# Side-chain replacements in a minibinder against a DUF1877 domain-containing protein

Target, a DUF1877 domain-containing protein: MSMIGNLLRVTKSELEEYLKDSSLLEDKIYDDETENENLVDIDKSWDGIIFLLTGQSLATAEHDLVRVLFSGQLIDEEQDLGYGPAHYLTPEQVAELNSEISTITIADLKQKFNPEKMTELEVYPTIWDEGDDAFDYVADGFSTLQNVFADATKNGEAIITFLN

Starting binder: SIYARIIRMLTAEIEVLIAEAAERRERRRRIQRRAERGEGTEEDEEEDAEDLALQEALSDQIAYLQLLVFLNRVAAARQ

Computed backbone of the complex, before any changes:
Amino acid sequence: MSMIGNLLRVTKSELEEYLKDSSLLEDKIYDDETENENLVDIDKSWDGIIFLLTGQSLATAEHDLVRVLFSGQLIDEEQDLGYGPAHYLTPEQVAELNSEISTITIADLKQKFNPEKMTELEVYPTIWDEGDDAFDYVADGFSTLQNVFADATKNGEAIITFLN
Amino acid sequence: SIYARIIRMLTAEIEVLIAEAAERRERRRRIQRRAERGEGTEEDEEEDAEDLALQEALSDQIAYLQLLVFLNRVAAARQ
Repeated sequence: MSMIGNLLRVTKSELEEYLKDSSLLEDKIYDDETENENLVDIDKSWDGIIFLLTGQSLATAEHDLVRVLFSGQLIDEEQDLGYGPAHYLTPEQVAELNSEISTITIADLKQKFNPEKMTELEVYPTIWDEGDDAFDYVADGFSTLQNVFADATKNGEAIITFLN
Repeated sequence: SIYARIIRMLTAEIEVLIAEAAERRERRRRIQRRAERGEGTEEDEEEDAEDLALQEALSDQIAYLQLLVFLNRVAAARQ
């Protein structure tokens, strides 16, 4: 069993529709008939990304940058997309967060990488004894996340995040 | 909240997995000692695979618990 992080770019209008009817979001995510180019997964890197950005586990994190994946603004508290409900960021929040993360380099993340602490805090997945390979895995996920935010900002889009 | 109930159920499941992991650690030590003596068996290899699956299940359940704790904090803050 795996917990996969996902980011979906949507228009402001689409976000408003999903807030009114969350079943439309579920249909969008699980539409088998077409490839959804606006839906990007970052595999299991989501928790490692949160640690590298905040220095905290998700359970205790109070840092603003937690919002890149877990804004706490829920589409539908009652909906379960696999591992809980989806979170959303408005286009304005996306642009704000993009301005915060766009200048973060791989070297910046490397300075935060702390395998002993990440193991102690049980940061998902339990790969931190793999050293540089574990860092590269999480860094690739972060680069993908950065690109999603940059593209959404360029297009004036919202972002929806979820684990499945 | 709905998260509190799920947290209780998941905590109970994690405790069962932790107890199983503790039991398997002693068997794993015996397996390692046999391997060091050149006495490893196919049954020892099957036990190692089961240990890996158990550790992966623990990792997944602990991560899900941390997410539920986060969601419970968010729900409480909205009260």

Every structure and binding effect described here is a computational prediction, not a measurement.

## The central stretch of helix 2

The first round examines binding for the binder's Leu67Phe variant, and the prediction is a loss relative to the parent sequence, here the starting binder. Leu67 rests against target Leu58 and Phe70. Phenylalanine keeps both and also reaches target Tyr83 and Leu163, which suggests that fit matters more in this hydrophobic patch than added contact. Leucine stays.

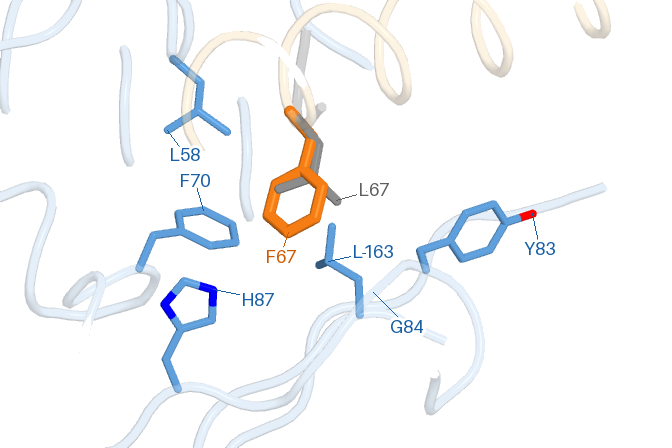
Leu67Phe, with the old side chain in gray, the new one in orange and target residues, including Leu58, Phe70, Tyr83 and Leu163, in blue. In every panel, a dashed line is a polar contact in that particular model; the text goes by what most predictions agree on, which may be fewer bonds.

With Ile62Val in place, predicted binding stays about level. Both branched side chains lie against target Glu122, so the extra carbon of isoleucine appears to add little. The parent sequence is unchanged.

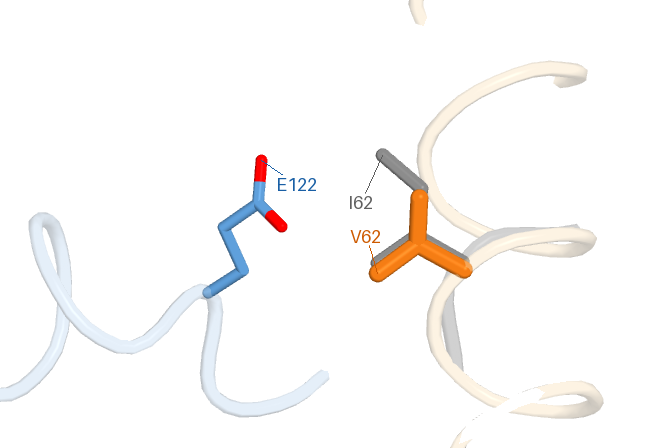
Ile62Val beside target Glu122.

The Tyr64Phe + Arg73Lys variant's modelled grip is looser than before, and it is set aside. Phe64 preserves the tyrosine's contacts with target Met3 and Tyr83. Arg73, however, hydrogen-bonds to the backbone of target Leu58, Ala59 and Ala61 and touches Thr60, whereas lysine retains only the bond to Ala59. Losing a guanidinium group broad enough to span this loop is the likelier cause, although neither replacement is tested alone.

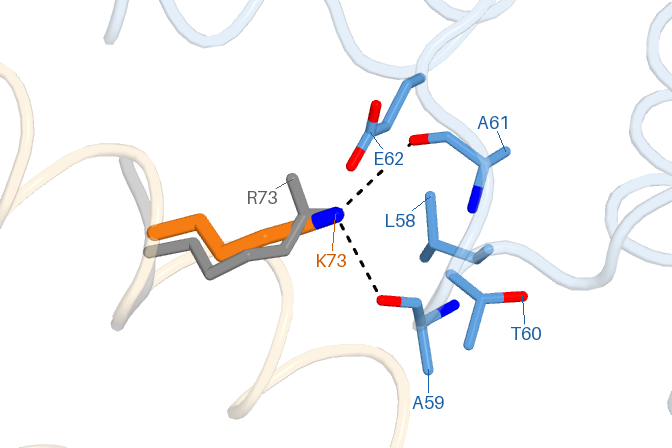
Arg73Lys at the target loop from Leu58 to Glu62.

For Ser59Trp + Tyr64Ala, computed binding deteriorates sharply relative to the parent sequence, which is retained. Ser59 only grazes target Tyr124, Pro125 and Thr126, while Tyr64 leans on target Met3 and Tyr83. The variant cannot be placed reliably on the target, so crowding by the indole and loss of the tyrosine ring both remain possible causes.

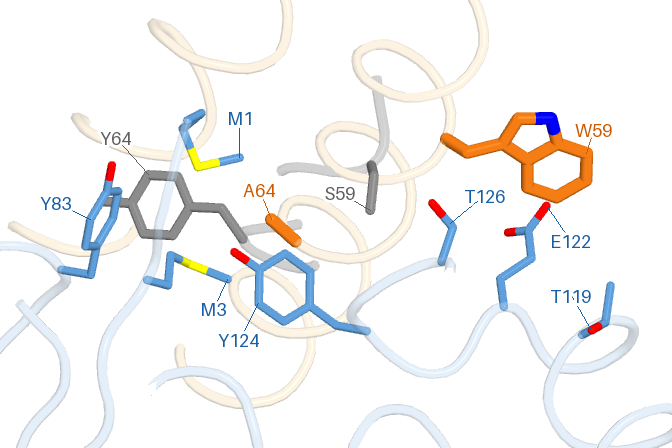
Ser59Trp + Tyr64Ala among target residues including Met3, Tyr83, Tyr124 and Thr126.

If Ile62Gly + Ala63Ile is introduced, binding is expected to weaken greatly, and the pair is dropped. In the parent sequence, Ile62 meets target Glu122, and Ala63 nestles against target Met3, Trp46 and Tyr124. No dependable bound structure emerges for the variant. Isoleucine may overfill a space suited to a methyl group, and glycine may destabilize the helix.

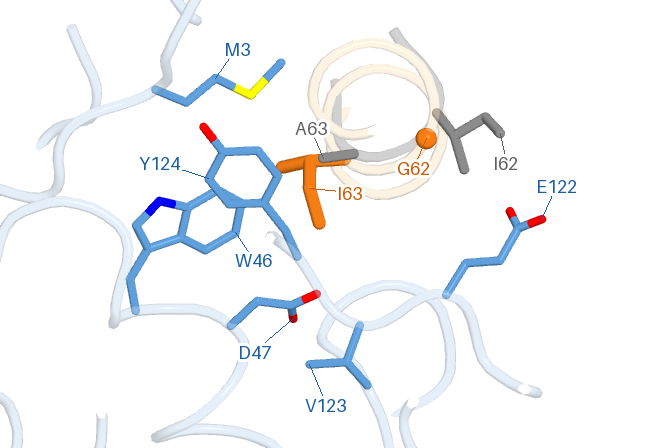
Ile62Gly + Ala63Ile near target Met3, Trp46, Glu122 and Tyr124.

Binding of the Ile2Val + Gln66Arg variant is predicted to fall short of the parent sequence, which stands. Val2 loses a marginal contact with target Glu77. Arg66 keeps glutamine's contact with target Ala59 and its hydrogen bond to the Leu121 backbone, and adds a salt bridge and a backbone hydrogen bond with target Glu122. Binder Val69, however, parts from target Ala59. These contacts do not clearly explain the loss.

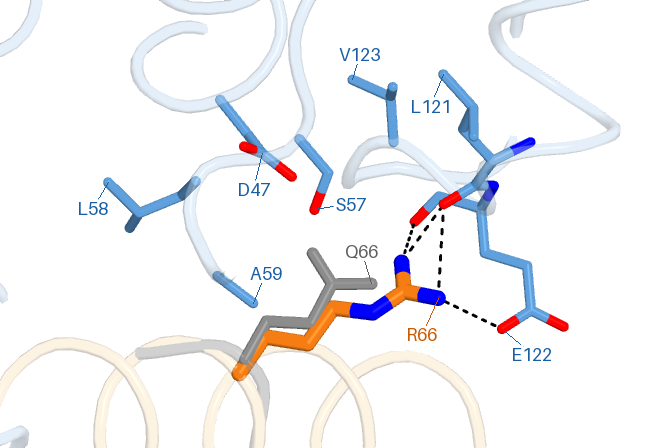
Gln66Arg with target Ala59, Leu121, Glu122 and their neighbours.

## The flanks of the hydrophobic patch

With Ile62Gln + Leu71Tyr in place, predicted binding falls steeply, and the pair is not carried forward. In the parent sequence, Ile62 touches target Glu122, and Leu71 skims target Leu74, Pro85 and His87. Both new side chains are more polar, but the variant's placement is too uncertain to implicate either.

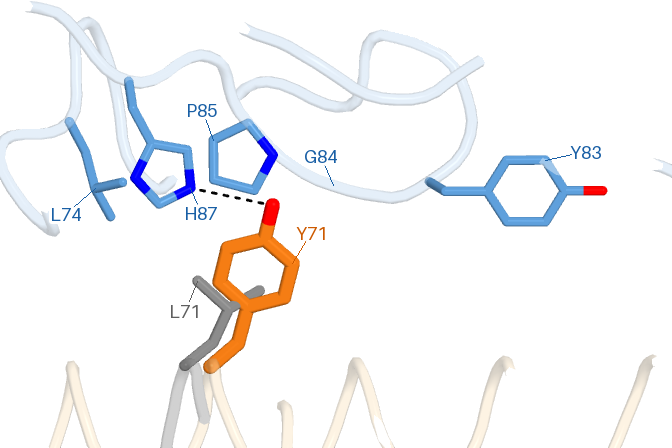
Leu71Tyr near target Leu74, Pro85 and His87.

The Ser59Thr + Ala63Leu variant's computed hold is far looser than before, so the parent sequence remains. No reliable complex is available to inspect. Threonine is a modest enlargement beside the target's Tyr124 to Thr126 loop, whereas leucine adds considerable bulk where Ala63 faces target Met3, Trp46 and Tyr124. Crowding at position 63 would also fit the isoleucine result, though each variant carries a second replacement.

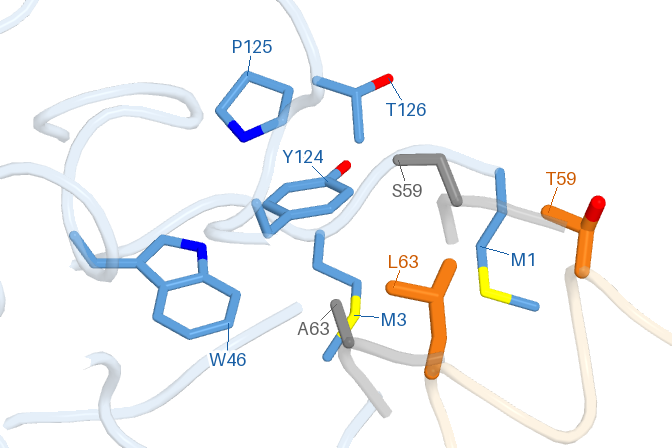
Ser59Thr + Ala63Leu near target Met3, Trp46, Tyr124 and Thr126.

For Ile18Ala + Asp60Glu, predicted binding improves, and this variant becomes the parent sequence. Position 18, on helix 1, makes no steady target contact with either side chain. Asp60 touches target Met1 and hydrogen-bonds to Tyr124; the longer glutamate lies along target Met1, Met3 and Tyr124 and bonds to the Ser2 backbone. Better reach toward the target's N-terminus is a plausible explanation, although Ala18 may contribute.

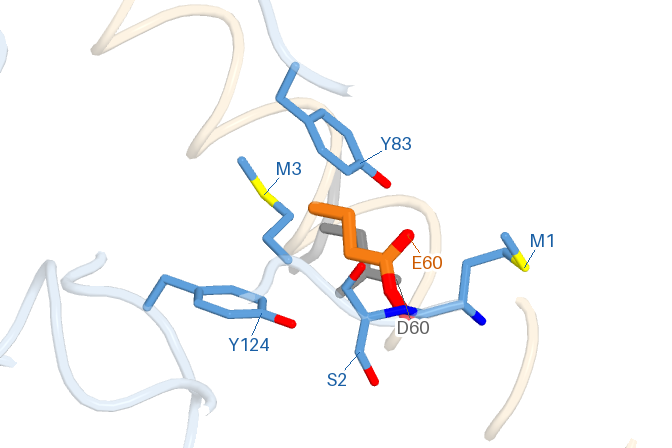
Asp60Glu with target Met1, Ser2, Met3, Tyr83 and Tyr124.

If Tyr64Gln + Leu67Pro is introduced, binding is expected to become far weaker, and neither replacement is kept. The pair removes the ring that meets target Tyr83 and the leucine that meets target Leu58 and Phe70. Proline, which lacks a backbone amide hydrogen, may also distort helix 2, but the model yields no trustworthy bound arrangement to confirm this.

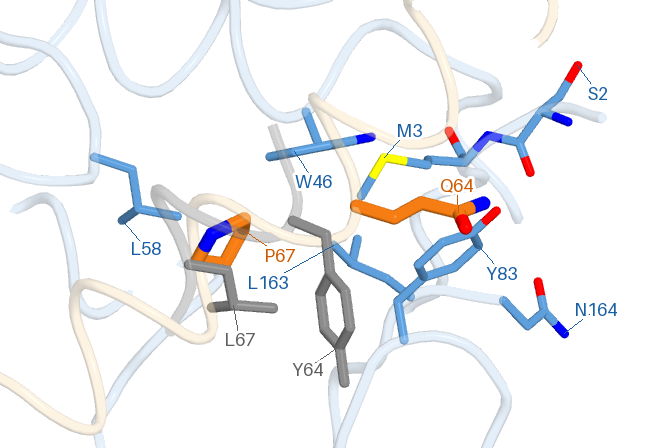
Tyr64Gln + Leu67Pro, laid onto the earlier design's pose, near target Met3, Leu58, Tyr83 and Leu163.

For the Ile62Lys + Val69Phe variant, the binding prediction is approximate parity with the parent sequence, which is retained. Lys62 stays against target Glu122 and adds a salt bridge to it, while Phe69 touches target Ala59 as valine does. The charge pair may barely repay the cost of shedding water, or the two replacements may offset each other.

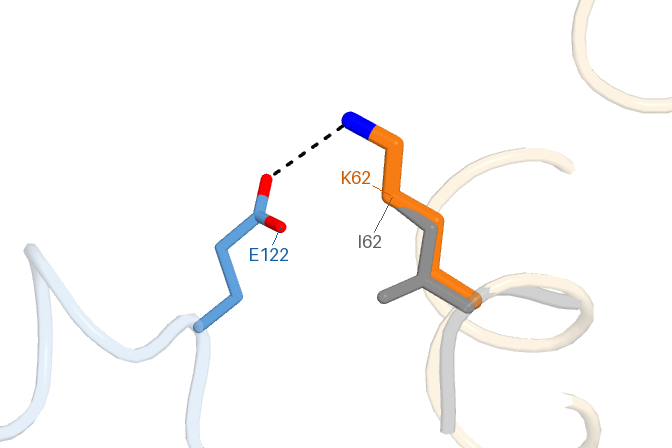
Ile62Lys beside target Glu122.

With Leu71Tyr alone in place, predicted binding rises, and the replacement joins the parent sequence. Leucine merely brushes target Leu74 and His87. Tyrosine settles against target Leu74, Pro85 and His87 and hydrogen-bonds to the histidine, so a ring with a polar tip appears to suit this partly polar surface. Elsewhere, binder Ala18 and Arg25 engage target Glu122, while binder Glu60 loses its contacts with target Ser2 and Tyr124. The earlier loss with Ile62Gln + Leu71Tyr therefore probably reflects Gln62, the combination or the different parent sequence.

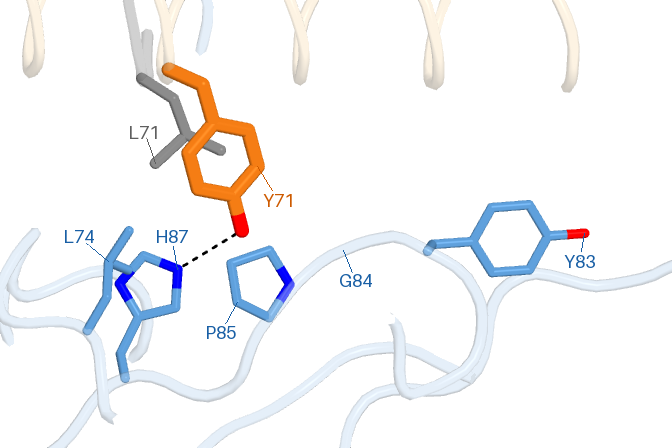
Leu71Tyr with target Leu74, Tyr83, Gly84, Pro85 and His87.

## Positions outside the contact surface

The Arg24Val + Ala76Leu variant's modelled grip is tighter than before, and both replacements are carried forward. Neither position 24 on helix 1 nor position 76 on helix 2 touches the target consistently, before or after. The contacts do not explain the gain, and it cannot be assigned to either replacement.

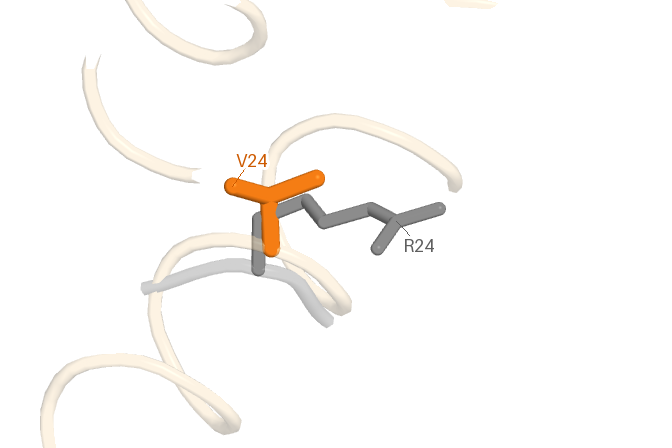
Arg24Val, with no target residue close enough to be drawn.

## Along the contact face of helix 2

For Leu67Pro, computed binding deteriorates severely relative to the parent sequence, which keeps leucine. Leu67 here touches target Leu58, Phe70 and Tyr83, whereas proline reaches only Leu58. Binder Gln66 also loses its bond to the target Leu121 backbone, and binder Tyr71 leaves target Pro85. Proline alone thus suffices for a large loss, probably by both underfilling the patch and disturbing the helix.

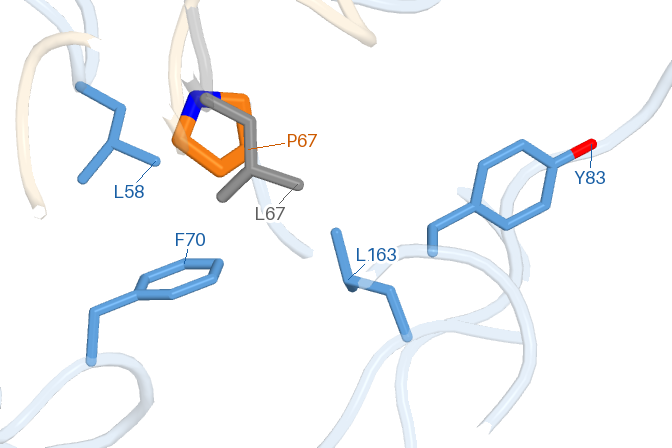
Leu67Pro facing target Leu58, Phe70, Tyr83 and Leu163.

If Glu60Trp + Gln66Tyr is introduced, binding is expected to weaken, and the pair is discarded. Trp60 keeps glutamate's current contacts with target Met1 and Met3 and its hydrogen bond to Tyr83, adding Ser2 and Tyr124. Tyr66 reproduces glutamine's contacts. Binder Leu67, however, separates from target Leu58 and Phe70, suggesting that one or both large rings prop the helix away from the hydrophobic patch.

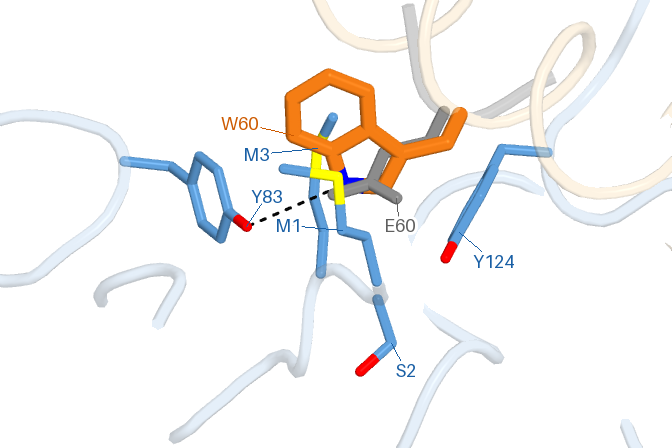
Glu60Trp with target Met1, Ser2, Met3, Tyr83 and Tyr124.

For the binder's Phe70Pro variant, the predicted result is a loss of binding relative to the parent sequence, so phenylalanine stays. Proline still touches target Leu58 and Phe70, but binder Gln55 and Ser59 lose target Thr126, and binder Ala18 loses target Glu122. A smaller hydrophobic surface and altered helix geometry could both contribute.

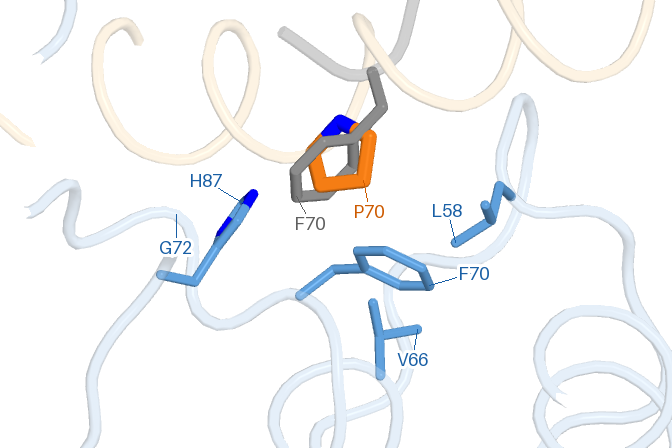
Binder Phe70Pro near target Leu58, Val66 and Phe70.

With Val74Gln in place, predicted binding stays essentially level, and valine is retained. Either side chain only grazes target Gly72, and the glutamine amide finds no steady partner on the target, which probably explains the indifference.

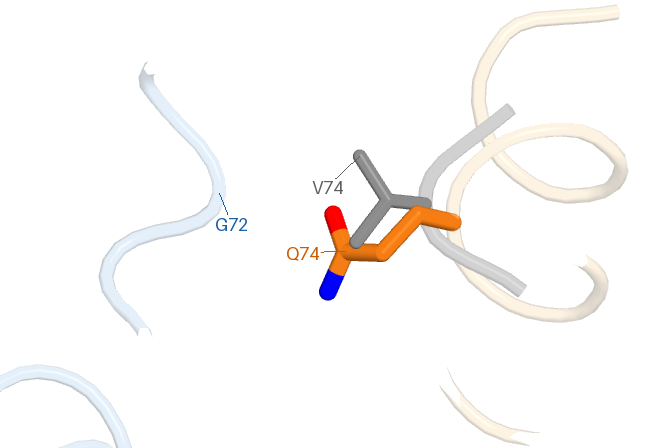
Val74Gln beside target Gly72.

## The interface as a whole

The best design carries Ile18Ala + Arg24Val + Asp60Glu + Leu71Tyr + Ala76Leu. It is predicted to bind far better than the starting binder, and its interface is modelled with confidence.

Its sequence: SIYARIIRMLTAEIEVLAAEAAEVRERRRRIQRRAERGEGTEEDEEEDAEDLALQEALSEQIAYLQLLVFYNRVALARQ

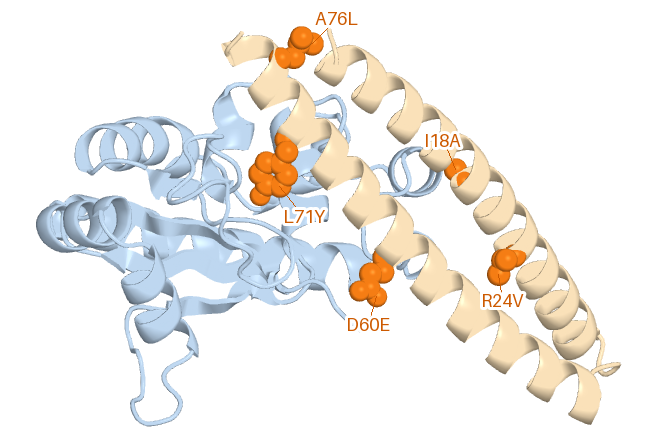
The whole final complex, with the target in pale blue, the binder in pale orange and side chains that differ from the start as orange spheres.

The predictions favor an unbroken helix 2 that presents hydrophobic Leu67 and Phe70 to target Leu58 and Phe70, with aromatic Tyr64 beside target Tyr83. Tyrosine at binder position 71, meeting target Leu74, Pro85 and His87, is the only gain isolated by a single replacement.

With less certainty, since the evidence comes from pairs, they favor a small alanine at binder position 63, glutamate at 60 for the target's N-terminus, glutamine at 66 for the target Leu121 backbone, and arginine at 73 for the loop around target Ala59. Binder Ala18 and Arg25 add support at target Glu122, while binder Val24 and Leu76 are favored together for reasons the contacts do not reveal.

Binder positions 69 and 74 appear tolerant, and position 62 accepts valine or lysine, although the pairs containing glycine or glutamine there fare very poorly. The predictions disfavor proline at 67 or 70, phenylalanine at 67, large rings at 60 and 66 together, and probably any bulky side chain at 63. Additional contacts do not by themselves ensure better predicted binding.